# What makes a nanobody a better binder for an IS402-like insertion element protein?

The target is the insertion element IS402-like domain-containing protein from Candidatus Roizmanbacteria.

Target sequence: MYDITKLVSKKVFEKLIKLLPTPKQQRRGRKRIGKKALLNGILQVLVNGVVWRKVTYCGCGYASCWRYFQELQRRGKLKLI

Starting nanobody, the first reference, numbered sequentially along the chain: EVQLVESGGGLVQAGDSLRLSCTASGRTLSILYRAWFRQAPGKEREFVSVINWFVGRTDYADSVRGRFSISADSAKNTVYLQMNSLKPEDTAVYYCAVALAGRGSNRRRPEDYHHWGQGTQVTVSS

The predicted pose of the binder on its target:
């Protein structure tokens, strides 16, 4: 997984994991992608300014990170970051 | 869409200070970078300063580093440029610009910014 300490402190990362909502389940019976992987990818975009397609080594596909970001935007949760 | 309104420009003497404001409205939640550019007569638009809206990291052109300071008020959806120790060569139209998250960026290139304000004139006399 991309080294999160290049983006935020470990303490901040664990705090965000606790504060952010559980990702919506996309299909019945499908395994939910964990918040750690989704937040890793989102932080690459927010801290380093990369395009979504260039998000790498976050533990999931960039599209999942993009969808979770859009979910957080719709829920008004981006301010927690 | 995003609308940007700059204010705070004016005529001042060398050594004076000014504070510019840029308030964003509309679909602002995806804005990652908020920046100031300036354009003097007969010159190309040049980078002045940028702030990462989510993490607060800043950058400055060498010509203004130590004299200008960019800051944010998230409650007011407003970015500020505090300009101290102004010089005649700071005379320009100052533009606020924003770049959206996930679209890539050279944070210093005007071409990487997606929405622009109308500009505010700053004139510094000797």

Everything below, structures and binding effects alike, is computed; none of it has been measured.

## 1. L to D at position 29

Effect on predicted affinity, L to D at position 29: beneficial. The mutant becomes the reference. This CDR1 residue starts as L29, resting against the target's Q73. D29 keeps that contact, adds a hydrogen bond to Q73 and reaches the target's L78, while the binder's neighboring S30 now touches F69. A likely reason is that a polar, charged side chain suits Q73 better than a greasy one.

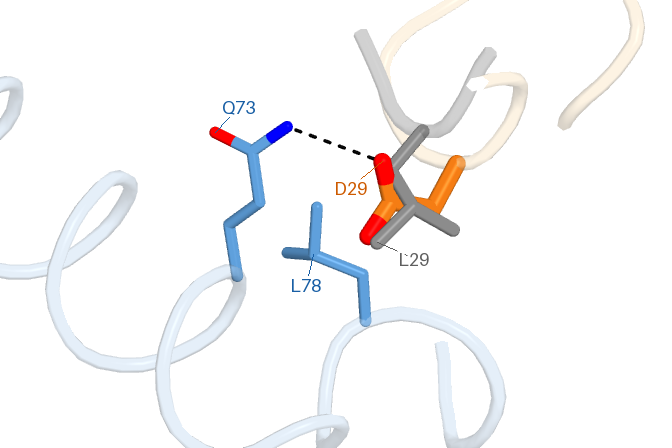
L to D at position 29 in close-up: the old side chain is gray, the new one orange, and the target's Q73 and L78 blue. Each close-up shows one of several predicted models, with close polar atoms joined by dashes; a bond that most other predictions lack is treated as absent in the text.

## 2. Y to I at position 33 and R to V at position 57

QC check on Y to I at position 33 with R to V at position 57: the predicted affinity flag is DOWN, by a wide margin. The reference stays. In CDR1, Y33 sits against the target's G49; in CDR2, the R57 side chain hydrogen-bonds to the backbone of V47. Neither new residue has a placement the model trusts. V57 cannot make a side-chain hydrogen bond, which may contribute, but the two replacements can't be separated here.

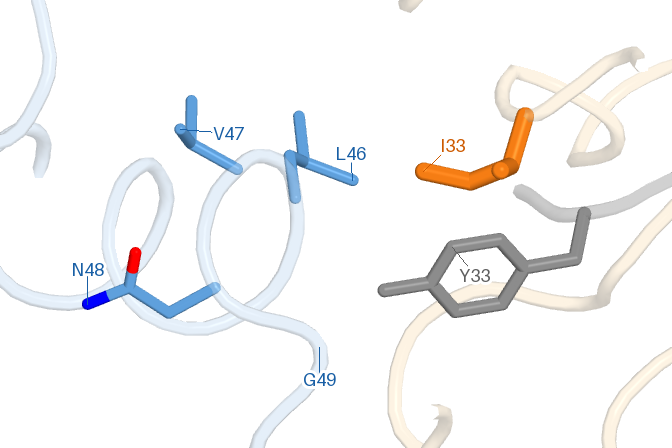
Y to I at position 33, with the target's L46, V47, N48 and G49.

## 3. D to K at position 29

Consider D to K at position 29, which is predicted to worsen binding severely. The reference keeps D29, with its hydrogen bond to the target's Q73 and its contact with L78. K29 has no reliable modelled position, so its contacts can't be compared. The replacement swaps a negative charge for a positive one, and the target is rich in K and R, so charge repulsion is a plausible cause.

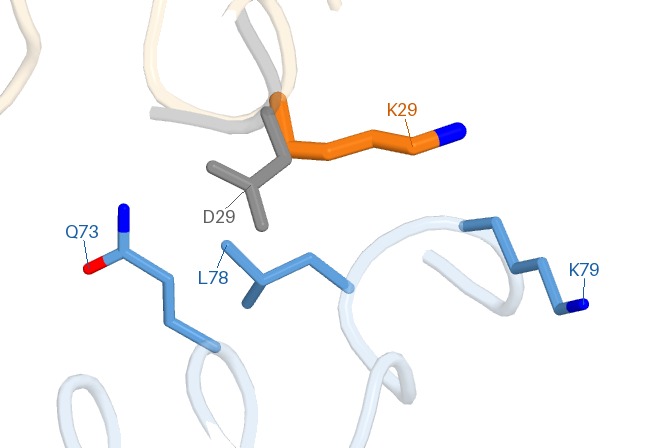
D to K at position 29, with the target's Q73, L78 and K79.

## 4. G to P at position 104

With G to P at position 104, the binder is predicted to hold the target far less firmly. The reference is unchanged. G104, in CDR3, makes only marginal contact with the target's G49 and V51, so little direct contact is at stake. P104 can't be placed with confidence. Proline is much more rigid than glycine, and the loop probably can't keep the shape its neighbors need.

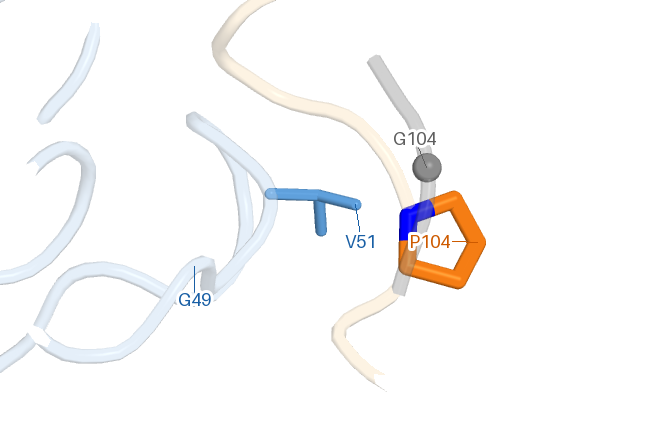
G to P at position 104, with the target's G49 and V51.

## 5. N to E at position 52

If N to E at position 52 is introduced into the binder, binding to the target is predicted to weaken drastically. The reference keeps N52, a CDR2 residue whose side chain hydrogen-bonds to the backbone of the target's L46. For E52 the model offers no dependable arrangement. E is longer and negatively charged, so it probably doesn't fit where the compact, neutral N does.

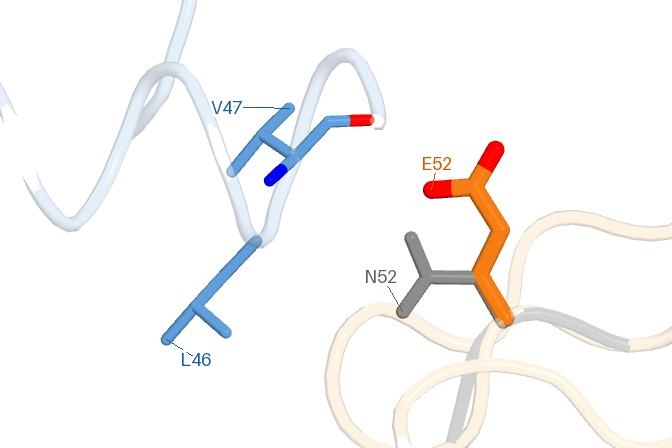
N to E at position 52, laid onto the reference's pose, with the target's L46 and V47.

## 6. S to Y at position 30 and Y to I at position 33

Effect on predicted affinity, S to Y at position 30 plus Y to I at position 33: strongly detrimental. The reference stands. In CDR1, S30 touches the target's F69, whereas Y30 turns to Q73, with both packing and a hydrogen bond. Next door, Y33 loses its place against G49, and I33 finds no lasting contact. The gain at Q73 evidently doesn't compensate, though the pair doesn't show which replacement does the damage.

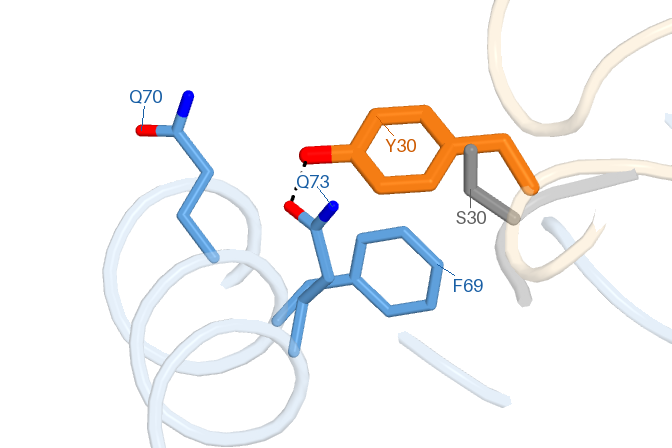
S to Y at position 30, with the target's F69, Q70 and Q73.

## 7. D to N at position 29

QC check on D to N at position 29: the predicted affinity flag is DOWN. The reference keeps D29. N29 still lies against the target's Q73, but the hydrogen bond to Q73 and the contact with L78 are both gone. N is nearly the same size as D and lacks only its charge, so the negative charge itself seems to matter here.

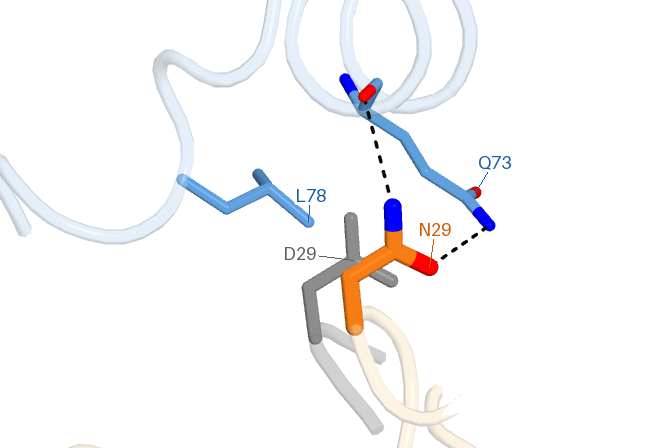
D to N at position 29, with the target's Q73 and L78.

## 8. S to N at position 30

Consider S to N at position 30, which is predicted to improve binding. This mutant is the new reference. N30 touches the target's F69, just as S30 does. Elsewhere the model loses two CDR2 contacts with the target's V47: packing by V55 and the R57 side chain's hydrogen bond to its backbone. The listed contacts therefore don't explain the gain.

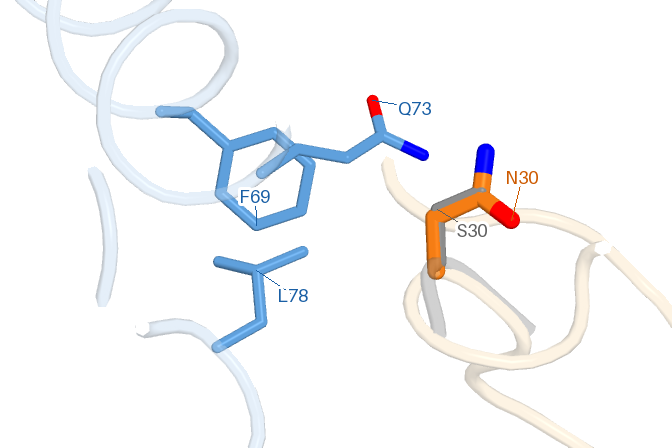
S to N at position 30, with the target's F69, Q73 and L78.

## 9. Y to W at position 33

With Y to W at position 33, the binder is predicted to hold the target less firmly. The reference retains Y33. Both side chains pack against the target's G49, so the contact survives and doesn't account for the loss. W is bulkier than Y, and may simply be a poorer fit in this spot.

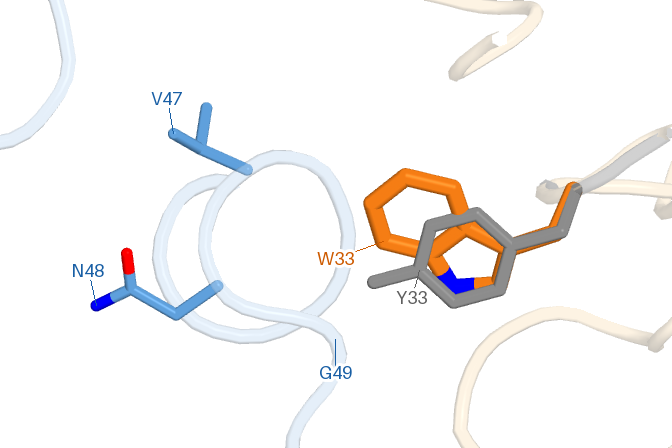
Y to W at position 33, with the target's V47, N48 and G49.

## 10. D to L at position 29 and F to V at position 54

If D to L at position 29 and F to V at position 54 are introduced together, binding to the target is predicted to weaken greatly. The reference holds. D29 gives up its hydrogen bond to the target's Q73 and its contact with L78. In CDR2, F54 gives up its packing on L46 and I81. The model is unsure where either new side chain goes. V is much smaller than F and probably covers less of that greasy patch, but the blame can't be divided.

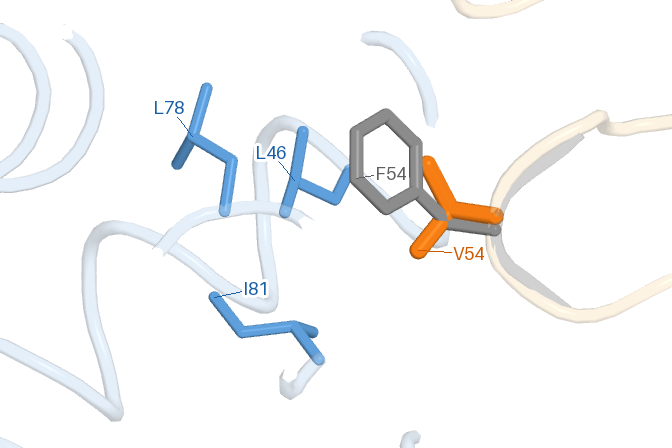
F to V at position 54, with the target's L46, L78 and I81.

## 11. S to D at position 105

Effect on predicted affinity, S to D at position 105: none to speak of, so the reference stays as it is. S105, in CDR3, only grazes the target's G49. D105 packs on V51 and forms a salt bridge with K54, a natural match of opposite charges. V55 and R57 also regain their contacts with V47, and A101 gains a backbone hydrogen bond to W52. More contacts, then, but no predicted benefit.

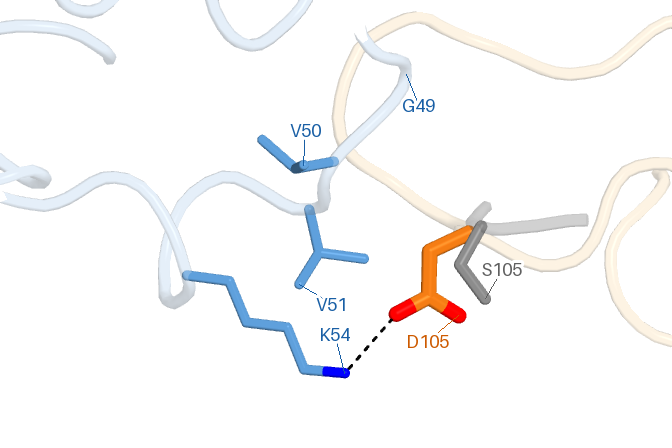
S to D at position 105, with the target's G49, V50, V51 and K54.

## 12. D to I at position 29

QC check on D to I at position 29: the predicted affinity flag is DOWN, and steeply. The reference keeps D29. I29 still packs on the target's Q73 and L78, so what disappears is the hydrogen bond to Q73. Packing alone doesn't seem to be enough here; a greasy side chain can't replace the polar, charged one.

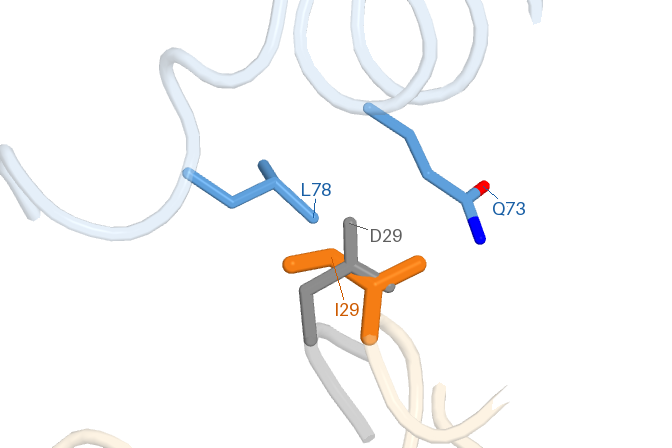
D to I at position 29, with the target's Q73 and L78.

## 13. A to G at position 101 and R to I at position 103

Consider A to G at position 101 with R to I at position 103, which is predicted to worsen binding heavily. The reference remains. Both residues are in CDR3: A101 packs on the target's F69, while R103 has only a glancing contact with V51. Neither replacement gets a credible position. G101 has no side chain to offer F69 and may loosen the loop, but I103 could be equally responsible.

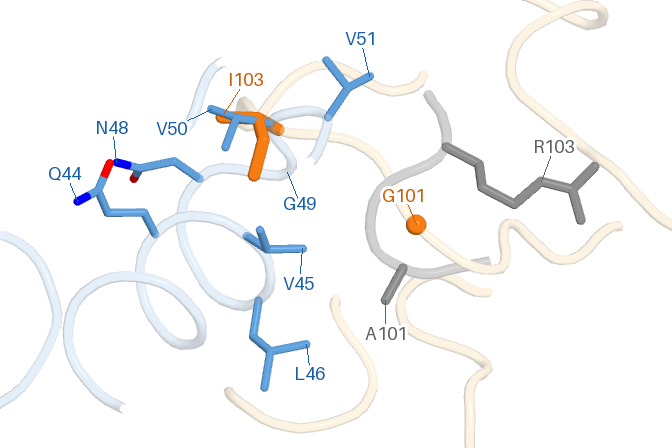
A to G at position 101 and R to I at position 103, laid onto the reference's pose, with the target's Q44, V45, L46, N48, G49, V50 and V51.

## 14. A to M at position 101

With A to M at position 101, the binder is predicted to hold the target far less firmly. The reference keeps A101. M101 stays on the target's F69 and adds L46, yet three neighbors lose contacts: D29 with L78, N30 with F69, and F54 with I81. The larger side chain probably pushes its surroundings out of place.

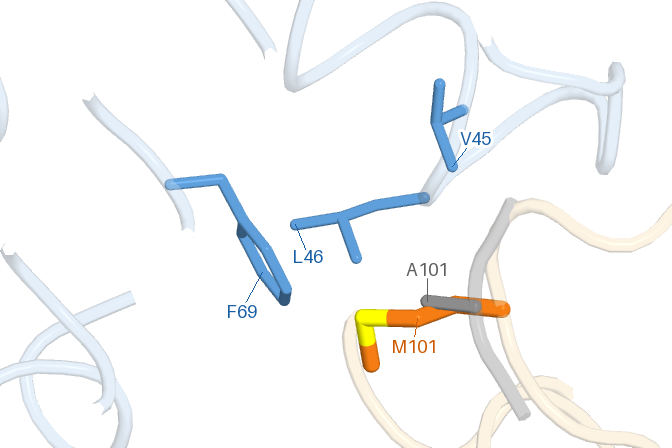
A to M at position 101, with the target's V45, L46 and F69.

## 15. L to V at position 32

If L to V at position 32 is introduced into the binder, binding to the target is predicted to weaken. The reference keeps L32. In CDR1, both L32 and V32 pack on the target's L46. The model even adds side-chain hydrogen bonds from Y33 to the backbone of G49 and from N52 to that of V47, plus V55 packing on V47. Those gains don't explain a loss; V's smaller size, filling less space beside L46, might.

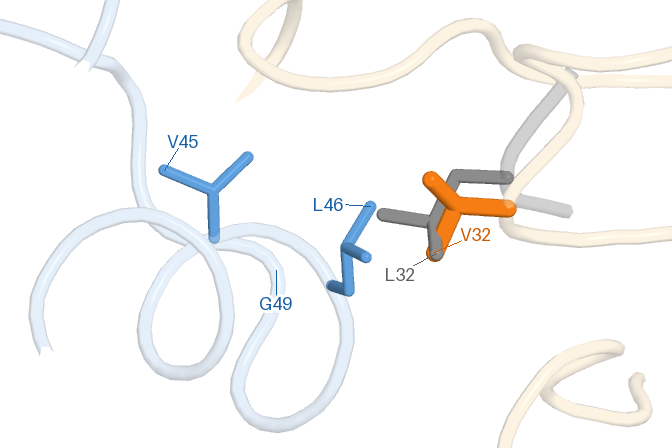
L to V at position 32, with the target's V45, L46 and G49.

## 16. R to Y at position 103 and S to D at position 105

Effect on predicted affinity, R to Y at position 103 plus S to D at position 105: beneficial. This mutant takes over as the reference. R103 barely meets the target's V51, whereas Y103 packs on W52 and hydrogen-bonds to W66. D105 forms a salt bridge with K54. V55, R57 and A101 gain the same contacts as in mutant 11, where D105 alone changes almost nothing. The improvement therefore seems to need Y103, alone or paired with D105; an aromatic, polar side chain suits two tryptophans.

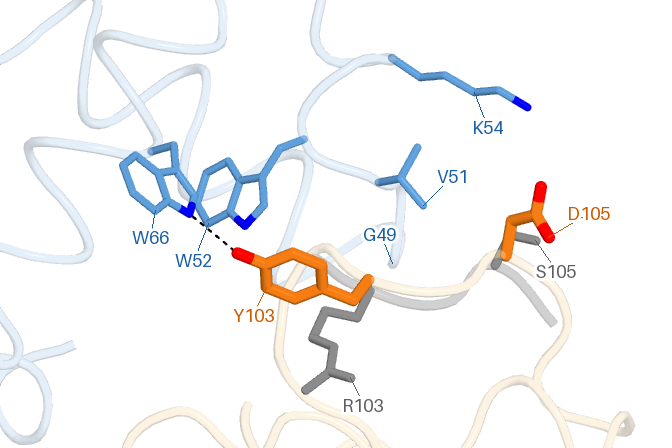
R to Y at position 103 and S to D at position 105, with the target's G49, V51, W52, K54 and W66.

## The final design

The last reference is the overall best, predicted to bind far better than the start. It carries D29, N30, Y103 and D105.

Final nanobody sequence: EVQLVESGGGLVQAGDSLRLSCTASGRTDNILYRAWFRQAPGKEREFVSVINWFVGRTDYADSVRGRFSISADSAKNTVYLQMNSLKPEDTAVYYCAVALAGYGDNRRRPEDYHHWGQGTQVTVSS

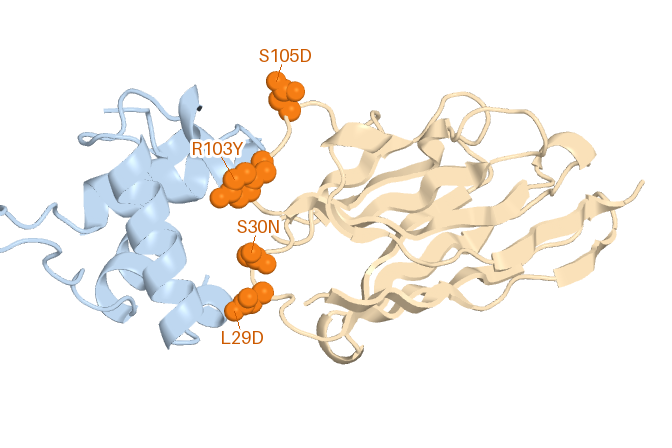
The whole final complex, with the target pale blue, the binder pale orange, and the side chains that differ from the start as orange spheres.

## What this target wants from a binder

The predictions favor a negative charge at binder position 29, facing the target's Q73 and L78. D outperforms L, N, I and K there, so avoid greasy or positive side chains. At position 30, N is favored over S, for reasons the contacts don't reveal.

Around the target's L46 to G49, keep L32, Y33 and N52: V, W and E respectively are predicted to do worse. F54 and R57 also make sensible contacts, one greasy and one through a hydrogen bond, but their replacements were only modelled alongside others, so their importance is less certain.

In CDR3, position 101 wants something small, since M is predicted to be costly; G is unresolved because it came paired with I103. Keep G104 flexible and avoid P. G102 bonds to W52 backbone to backbone, but no replacement tests it. Y103 is favored beside the target's W52 and W66, at least together with D105, whose salt bridge with K54 brings no clear gain by itself.

Finally, don't just count contacts: several mutants gain some and are still predicted to bind no better, or worse.